An Antibody Fv Against a Yippee-like Protein

The target is a yippee-like protein from Saccharomycetales, and the binder is an antibody Fv. The surface it covers is mixed. Strands supply a greasy, partly aromatic floor edged by charged residues, a short helix adds a lysine and a tyrosine at one side, and loops supply another tyrosine, more basic residues and exposed backbone. A binder here needs both shape and polarity.

Target: MGVQFNKYLSGSQIYCCKNCRTHLAFDHDVESRDFTGVLGKAYLITYLVNVTFGPLETRPMMTGEFQVRDVACRFCSKNVGWIYVESFKSSEKYKVGKYILETRAIDTIRG

Starting design: VH: QVQLQQSGPELEKPGASVKISCKASGYTFDDYNMNWVKQSHGKSLEWIGLINPLSGKTSYNQKFRGKATLTVDKSSSTAYMDLLSLTSEDSAVYFCAREDIYYRALDYWGSGTPVTVSS VL: DIELTQSPAIMSASPGEKVTMTCSASSSVYNLHWYQQKSGTSPKRWIYDATELNSGVPGRFSGSGSGNSYSLTISSVEAEDDATYYCQQRGSRGATFGSGTKVEIK

In silico complex, binder last:
């Protein structure tokens, strides 16, 4: 019977919601650590679980205009970042389908 | 409307190769991973792999490494799968399927391409 | 690799009966989906993210589960539910399908 905190992923590093400890991501899915979100440092990450998606918004950013949805923890509703849905600038399309994960919204669980 | 149009049936001999196409329409091809799935007659579905059309990056089921090669042609919005060194065990229906960006489920499927390998 | 075991492999039901099928994973998974495939057709996304019904799926269908144990339930089967149902997990680097549960409506 696996409760999240009773199972260790050997050699793995997990990110969880800072507020409720729900697992959100694996460290090995981080594509870049050189991003900035609304709360400060953020990761560009390719896979998130246990999240919900907010309304589609057009949002101006330093690198251009995007369509995004805010991403929140499914269990406590705290915002943890956003998903890039569309880029209007071809050099930024590589972000589409990927997430910003706010480092201030998460804690690390180490194996 | 999202549509995935697959190439028609293939009849091949053992040892040959075949290239199956999947032409996408009704959405931005570069924004969604394309998956490939095998279904042998009377058997379950097997995931072969996926390709990111923008980067060309692939991920394969270990069983199909060396058997299947996934590519795309972005200008024609077409995904391809090459099957190499065919044997009778490769006889199956092969589907392409688009991966949803939110939940990573396969939200749209092609009609399937039958491949028959006979001596 | 993660293995998905579906049970039962085949079941028969009469219209109006409740049916439940299971999908068990060899380790915990997070993105688990269900597909319906009728004979001679392509699979269709049916239930995604364990519990969410795809558009057009009748309300008699429901999904539940977490971790390594998941279920699909049809509260009152109808003739049109005659199909094979496959579960699928999607990890960060790949996917696995279950072996399927064939539902035959008598």
């Amino acid at each position: 019977m696996g409760v999240q905190f009773n199972k260790y992923l050997s050699g793995s590093q997990i990110y969880c919601c800072k507020n409720c400890r729900t697992h959100l991501a694996f460290d090995h899915d981080v594509e870049s650590r050189d991003f900035t979100g609304v709360l400060g440092k953020a990761y560009l990450i390719t896979y998130l679980v246990n999240v919900t998606f907010g309304p589609l918004e057009t949002r101006p950013m330093m690198t251009g205009e995007f369509q995004v949805r805010d991403v929140a923890c499914r269990f406590c509703s705290k915002n943890v970042g956003w998903i890039y849905v569309e880029s209007f600038k071809s050099s930024e399309k590589y972000k589409v389908g990927k997430y910003i994960l706010e480092t201030r919204a998460i804690d690390t669980i180490r194996g | 409307q999202v549509q995935l149009q697959q190439s028609g049936p293939e009849l091949e001999k053992p040892g040959a190769s075949v290239k199956i196409s999947c032409k996408a329409s009704g959405y931005t091809f570069d924004d969604y991973n394309m998956n490939w799935v095998k279904q042998s007659h009377g058997k379950s579905l097997e995931w072969i792999g996926l390709i990111n059309p923008l980067s060309g990056k692939t991920s394969y089921n270990q069983k199909f490494r060396g058997k299947a090669t996934l590519t795309v042609d972005k200008s024609s919005s077409t995904a391809y799968m090459d099957l190499l060194s065919l044997t009778s065990e490769d006889s199956a229906v092969y589907f392409c399927a688009r991966e949803d960006i939110y939940y990573r489920a396969l939200d749209y499927w092609g009609s399937g391409t039958p491949v028959t390998v006979s001596s | 690799d993660i293995e998905l075991t579906q049970s039962p492999a085949i079941m028969s039901a009469s219209p109006g009966e409740k049916v439940t099928m299971t999908c068990s994973a060899s380790s915990s998974v997070y993105n688990l989906h269900w597909y319906q495939q009728k004979s001679g057709t392509s699979p269709k996304r049916w239930i995604y993210d364990a519990t969410e019904l795809n558009s057009g799926v009748p309300g008699r269908f429901s999904g539940s589960g977490s971790g390594n144990s998941y279920s699909l339930t049809i509260s009152s089967v109808e003739a049109e539910d005659d199909a094979t149902y496959y579960c699928q997990q999607r990890g960060s680097r790949g996917a696995t399908f279950g072996s399927g549960t064939k539902v035959e409506i008598k």

Residues are numbered sequentially along each chain. Nothing here has been tested at the bench: the structures and the effects on binding alike are model predictions.

In the starting design, CDR-H3 of VH covers the strand floor. I101 lies against the target's I83, V85 and G97, while Y102 sits over F53, R69, I83 and V85 and hydrogen-bonds to R69. Y103 also touches F53, and R104 hydrogen-bonds to the backbone of T46. Nearby, VH L54 rests on K93 and Y94, and VH D31 pairs with K93 but lies close to the acidic E86. VL works the loops: Y30 contacts V49, N31 hydrogen-bonds to Y47, and D49 forms a salt bridge with R74.

Trial 1 combines VH D31E in CDR-H1 with VH Y103R in CDR-H3. The pair is predicted to bind more weakly, so the starting design remains the incumbent. E31 keeps D31's salt bridge with the target's K93, its contact with V96 and its unfavourable closeness to E86. R103 still lies against F53, and VH D30 even gains a salt bridge with K93. The whole pose shifts, but these contacts do not explain the loss.

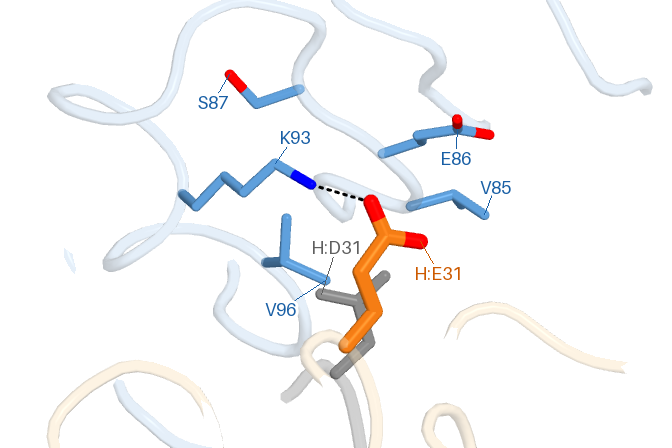
VH D31E, with the old side chain in gray, the new one in orange, and the target's V85, E86, S87, K93 and V96 in blue. Dashes in these pictures mark polar contacts in a single prediction; a bond that most other predictions lack is treated as absent in the text.

Trial 2 makes three VH mutations, L54D + I101V + Y102K. The modelled interface deteriorates badly, and the incumbent stands. Before the change, L54 covers the target's K93 and Y94, I101 fills space beside I83, V85 and G97, and Y102 spans F53 and R69. Afterwards the model cannot place the binder reliably, so no new contacts can be read. One likely factor is that lysine lacks the broad aromatic ring Y102 lays over this patch, though the three effects cannot be separated.

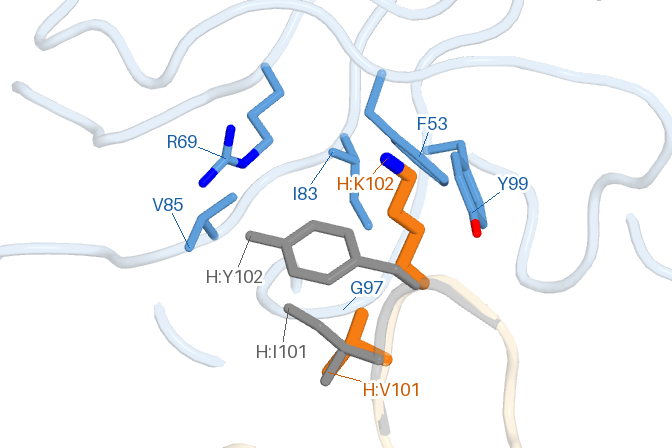
VH Y102K and I101V, laid onto the earlier design's pose, near the target's F53, R69, I83, V85, G97 and Y99.

Trial 3 pairs VL N31Y in CDR-L1 with VL E52K in CDR-L2. Together they are predicted to be helpful, and both enter the incumbent. N31 makes one hydrogen bond to the target's Y47. Y31 instead lies against Y47 and V49 and hydrogen-bonds to the backbone of L48. The larger aromatic side chain probably suits this loop because it offers both surface and a polar group. Position 52 has no lasting contact before or after, so its share is unknown.

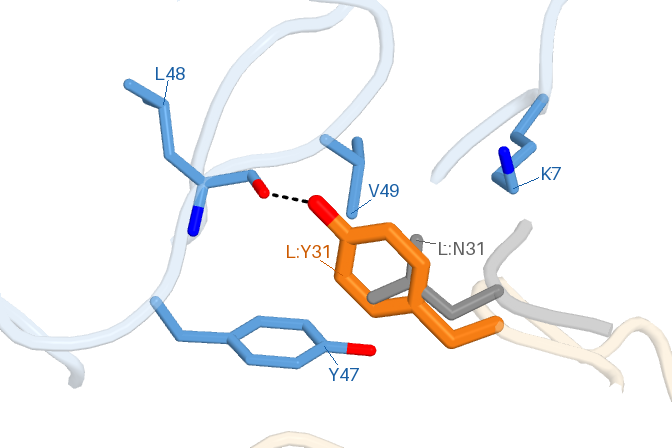
VL N31Y beside the target's K7, Y47, L48 and V49.

Trial 4 joins VH Y102H to VL Y30S. The variant strongly underperforms the incumbent in silico and is set aside. Y102 covers the target's F53, R69, I83 and V85, with a hydrogen bond to R69, while VL Y30 touches F26 and V49. Neither replacement can be placed with confidence. Both are smaller than tyrosine, so lost contact area is a reasonable inference, but the trial does not show which position matters more.

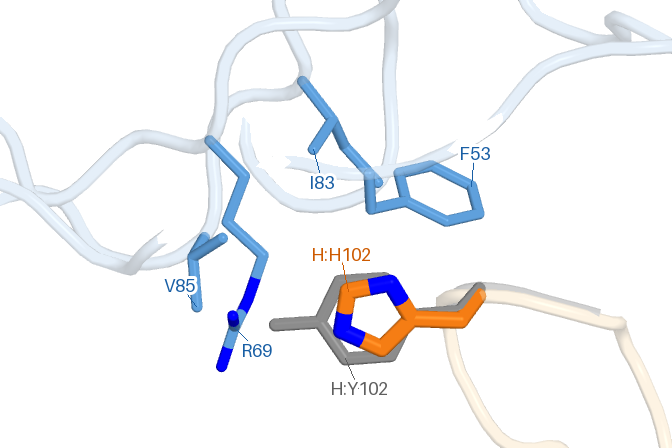
VH Y102H, laid onto the earlier design's pose, near the target's F53, R69, I83 and V85.

Trial 5 changes a single residue, VH I101Y. Predicted binding is greatly reduced, and the incumbent keeps I101. That isoleucine nestles against the target's I83, V85 and G97 at the centre of the CDR-H3 contact. With tyrosine there, the model finds no dependable arrangement. The likely reason is size: a bulky ring may not fit where a compact aliphatic side chain does.

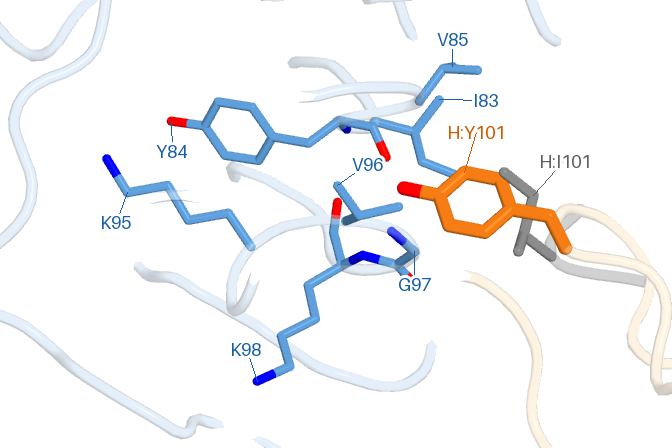
VH I101Y, laid onto the earlier design's pose, near the target's I83, Y84, V85, K95, V96, G97 and K98.

Trial 6 tests VL Y31N + T51I, returning position 31 to its starting residue while K52 stays. This variant is predicted to bind more weakly, and the incumbent keeps Y31 and T51. N31 recovers its hydrogen bond to the target's Y47 but gives up the contact with V49 and the hydrogen bond to the backbone of L48. I51 gains a contact with G2. The result fits the idea that tyrosine's larger surface helps at position 31, although T51I may contribute to the loss.

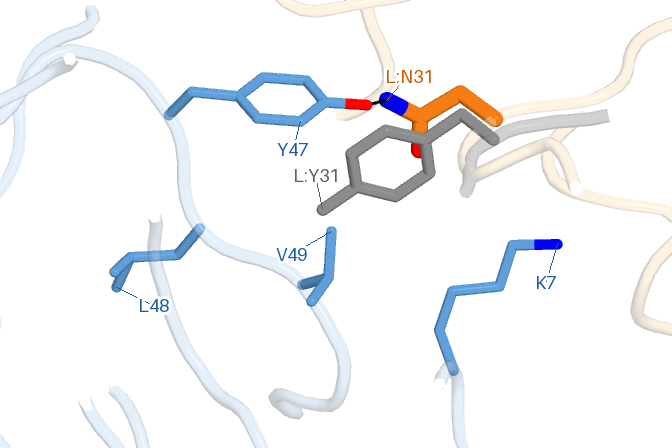
VL Y31N beside the target's K7, Y47, L48 and V49.

Trial 7 brings together VH D31F and VL D49T. The combination is predicted to be very harmful, leaving the incumbent unchanged. Each mutation removes an acid that forms a salt bridge, D31 with the target's K93 and D49 with R74. The new residues have no reliable modelled position. Losing both charge pairings is a plausible cause, but the two cannot be told apart.

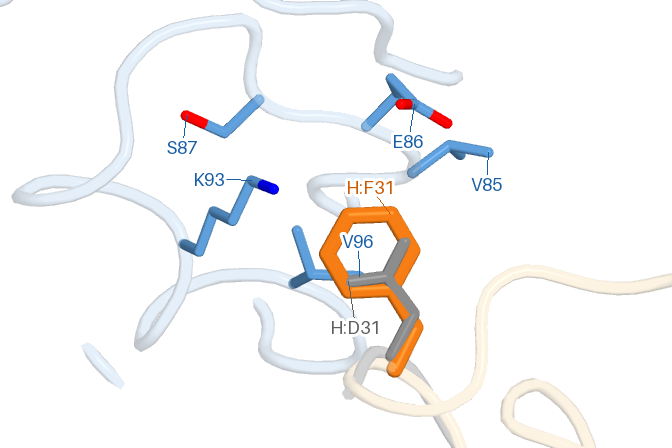
VH D31F near the target's V85, E86, S87, K93 and V96.

Trial 8 revisits the same CDR-H1 position with VH D31N alone. The modelled interface improves, and N31 joins the incumbent. D31 attracts K93 but sits near the like-charged E86. N31 hydrogen-bonds to both target residues and keeps its contact with V96. Removing the negative charge beside E86 probably accounts for the gain. It comes even though VL Y30 loses its contact with V49 and VL D49 its salt bridge with R74.

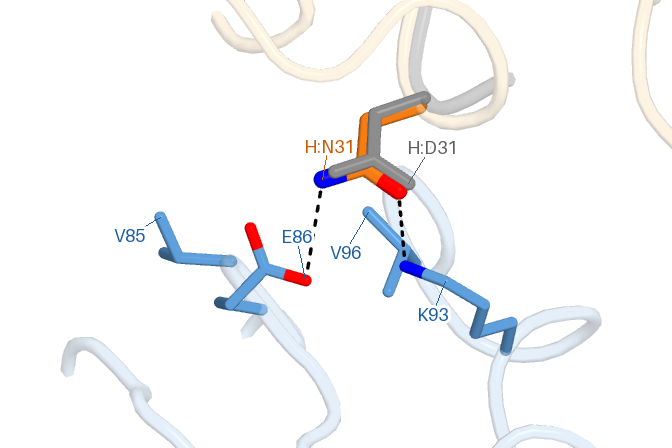
VH D31N near the target's V85, E86, K93 and V96.

Trial 9 makes one mutation in CDR-L3, VL G94P. It is predicted to bind far more weakly, so G94 stays in the incumbent. Position 94 has no lasting target contact with either residue. Elsewhere, VH R104 gains contact with the target's Y47, VL Y30 with V49, and VL D49 a salt bridge with R74. Against that, VH I101 loses I83, and VL Y30 loses its contact with K7 and its backbone hydrogen bond to it. This exchange does not explain so large a fall.

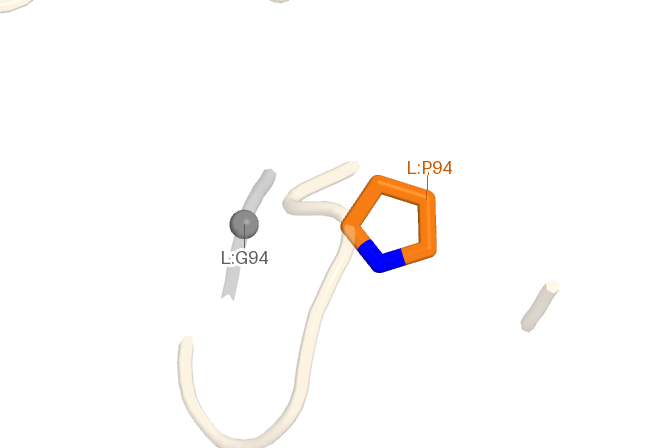
VL G94P, with no target residue close enough to be drawn.

Trial 10 unites VL Y31P with VL R93D. The pair falls far below the incumbent in predicted binding and is not adopted. Y31 has contacts with the target's Y47 and V49 and a hydrogen bond to the backbone of L48; P31 keeps only a slight touch on Y47. R93 grazes H28, and D93 does not reach the target steadily. Proline cannot supply tyrosine's ring or hydroxyl, which probably hurts, but R93D may also matter.

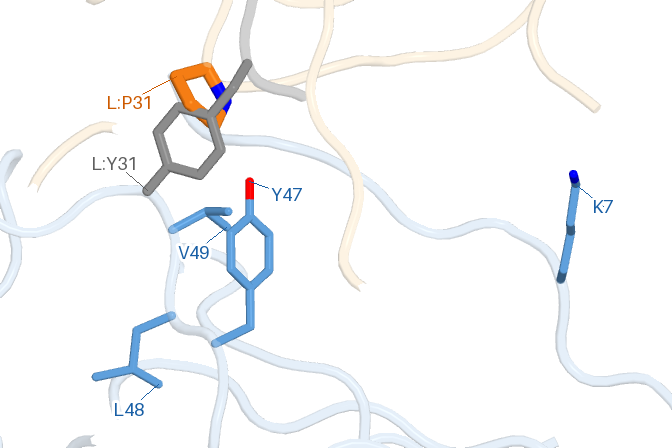
VL Y31P beside the target's K7, Y47, L48 and V49.

Trial 11 couples VH L54V with VL D49Y. Predicted binding is much reduced, and the incumbent holds its place. V54 still touches the target's K93 and Y94. At position 49, a salt bridge between D49 and K7 gives way to a hydrogen bond from Y49 to the backbone of N50. VH I101 also loses I83, and VL Y31 loses Y47. The missing acid beside basic K7 is a likely contributor, though L54V cannot be cleared.

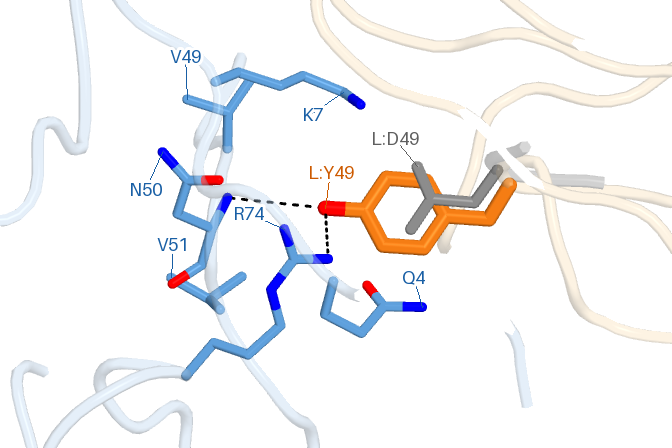
VL D49Y near the target's Q4, K7, V49, N50, V51 and R74.

Trial 12 introduces only VL G91S in CDR-L3. Predicted binding is essentially unchanged, and the incumbent retains G91. Both residues make only slight contact with the target's Y47. Serine adds a small polar group without forming a new listed contact, which fits a harmless result.

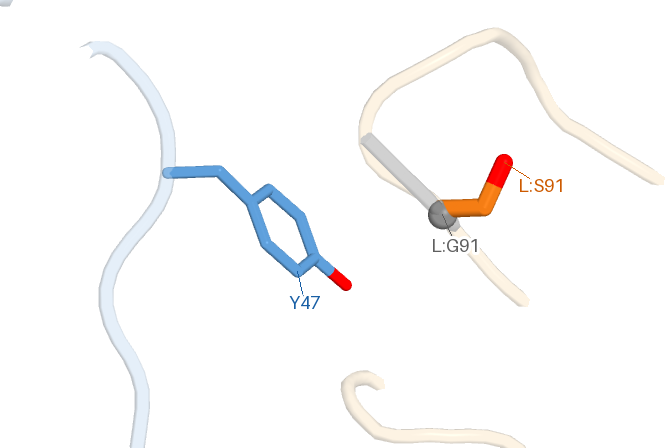
VL G91S near the target's Y47.

Trial 13 combines three VL mutations, V29P + G91S + G94P. The set outperforms the incumbent in silico, and all three are kept. None brings a lasting new contact at its own position. Instead, VL Y30 leaves the target's K7 and L9 and gains contact with D29, including a hydrogen bond, while VH R104 reaches Y47. G91S alone is neutral and G94P alone is very harmful in the earlier background, so the benefit seems to depend on the combination. V29P has not been tested by itself.

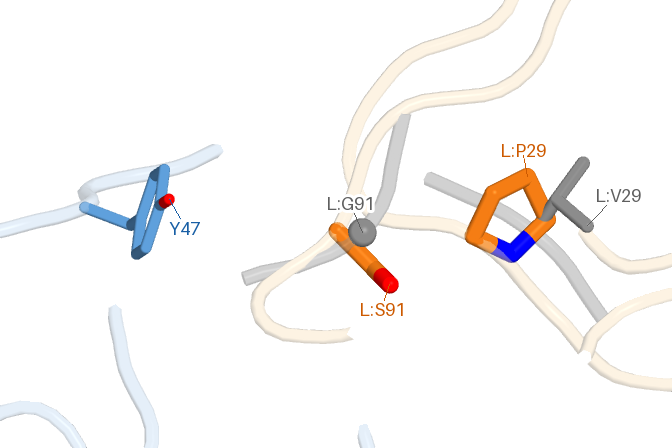
VL G91S and V29P near the target's Y47.

Trial 14 assembles VH L54Y + R104H and VL Y30D. The modelled interface deteriorates sharply, and the incumbent is retained. Y54 keeps L54's contacts with the target's K93 and Y94. H104 still touches Y47 but loses R104's hydrogen bonds to the backbone of T46 and G97. D30 gives up F26 and D29, contacts K7 and hydrogen-bonds to Y47. VL D49 also loses its salt bridge with K7. Histidine's shorter reach may be part of the cause, but the blame cannot be divided.

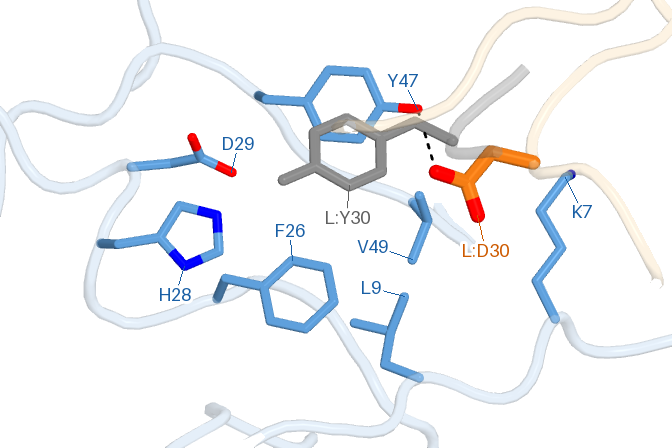
VL Y30D near the target's K7, L9, F26, H28, D29, Y47 and V49.

Trial 15 changes VL Y31I alone. It is predicted to be strongly harmful, so Y31 remains. I31 still lies against the target's V49 but loses the hydrogen bond to the backbone of L48. The pose shifts, and VL Y30 moves away from F26 and D29 towards H23. Isoleucine is greasy but has no polar group to replace tyrosine's hydroxyl, a likely reason for the loss.

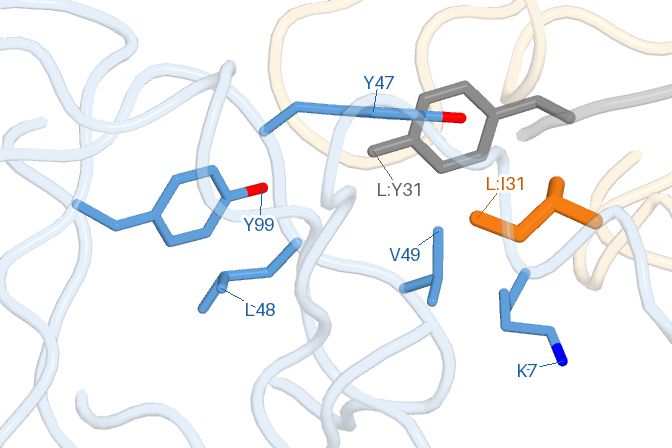
VL Y31I beside the target's K7, Y47, L48, V49 and Y99.

The overall best is therefore the incumbent from trial 13, carrying VH D31N and VL V29P, N31Y, E52K, G91S and G94P. It is predicted to bind far more tightly than the starting design, with a confidently modelled interface.

Final design: VH: QVQLQQSGPELEKPGASVKISCKASGYTFDNYNMNWVKQSHGKSLEWIGLINPLSGKTSYNQKFRGKATLTVDKSSSTAYMDLLSLTSEDSAVYFCAREDIYYRALDYWGSGTPVTVSS VL: DIELTQSPAIMSASPGEKVTMTCSASSSPYYLHWYQQKSGTSPKRWIYDATKLNSGVPGRFSGSGSGNSYSLTISSVEAEDDATYYCQQRSSRPATFGSGTKVEIK

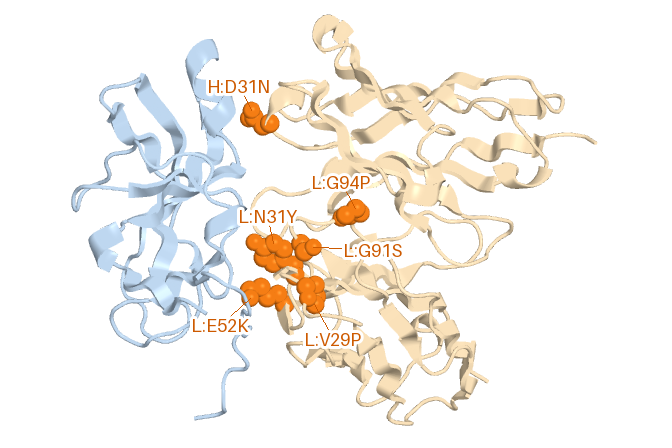
The whole final complex, with the target in pale blue, the binder in pale orange, and side chains that differ from the start as orange spheres.

The predictions favor a binder that meets this target's strand floor with a compact aliphatic residue at VH 101 and a tyrosine at VH 102. Tyrosine is clearly too much at 101, while the evidence against valine there, and against lysine or histidine at 102, comes from combined mutations. Beside E86, a neutral polar asparagine at VH 31 is favored over aspartate. Leucine at VH 54 and arginine at VH 104 are worth keeping, though their replacements were never tested alone.

On the loops, VL 31 calls for tyrosine, which combines aromatic surface with a hydrogen bond to the backbone of L48. Isoleucine alone fails in the model, and asparagine and proline fare poorly in company. Tyrosine at VL 30 and an acid at VL 49, facing the basic K7 and R74, also appear valuable, with the same caution about combined changes. Finally, prolines in the VL loops should be judged together with their surroundings: G94P is predicted to be harmful alone, yet belongs to a favorable set.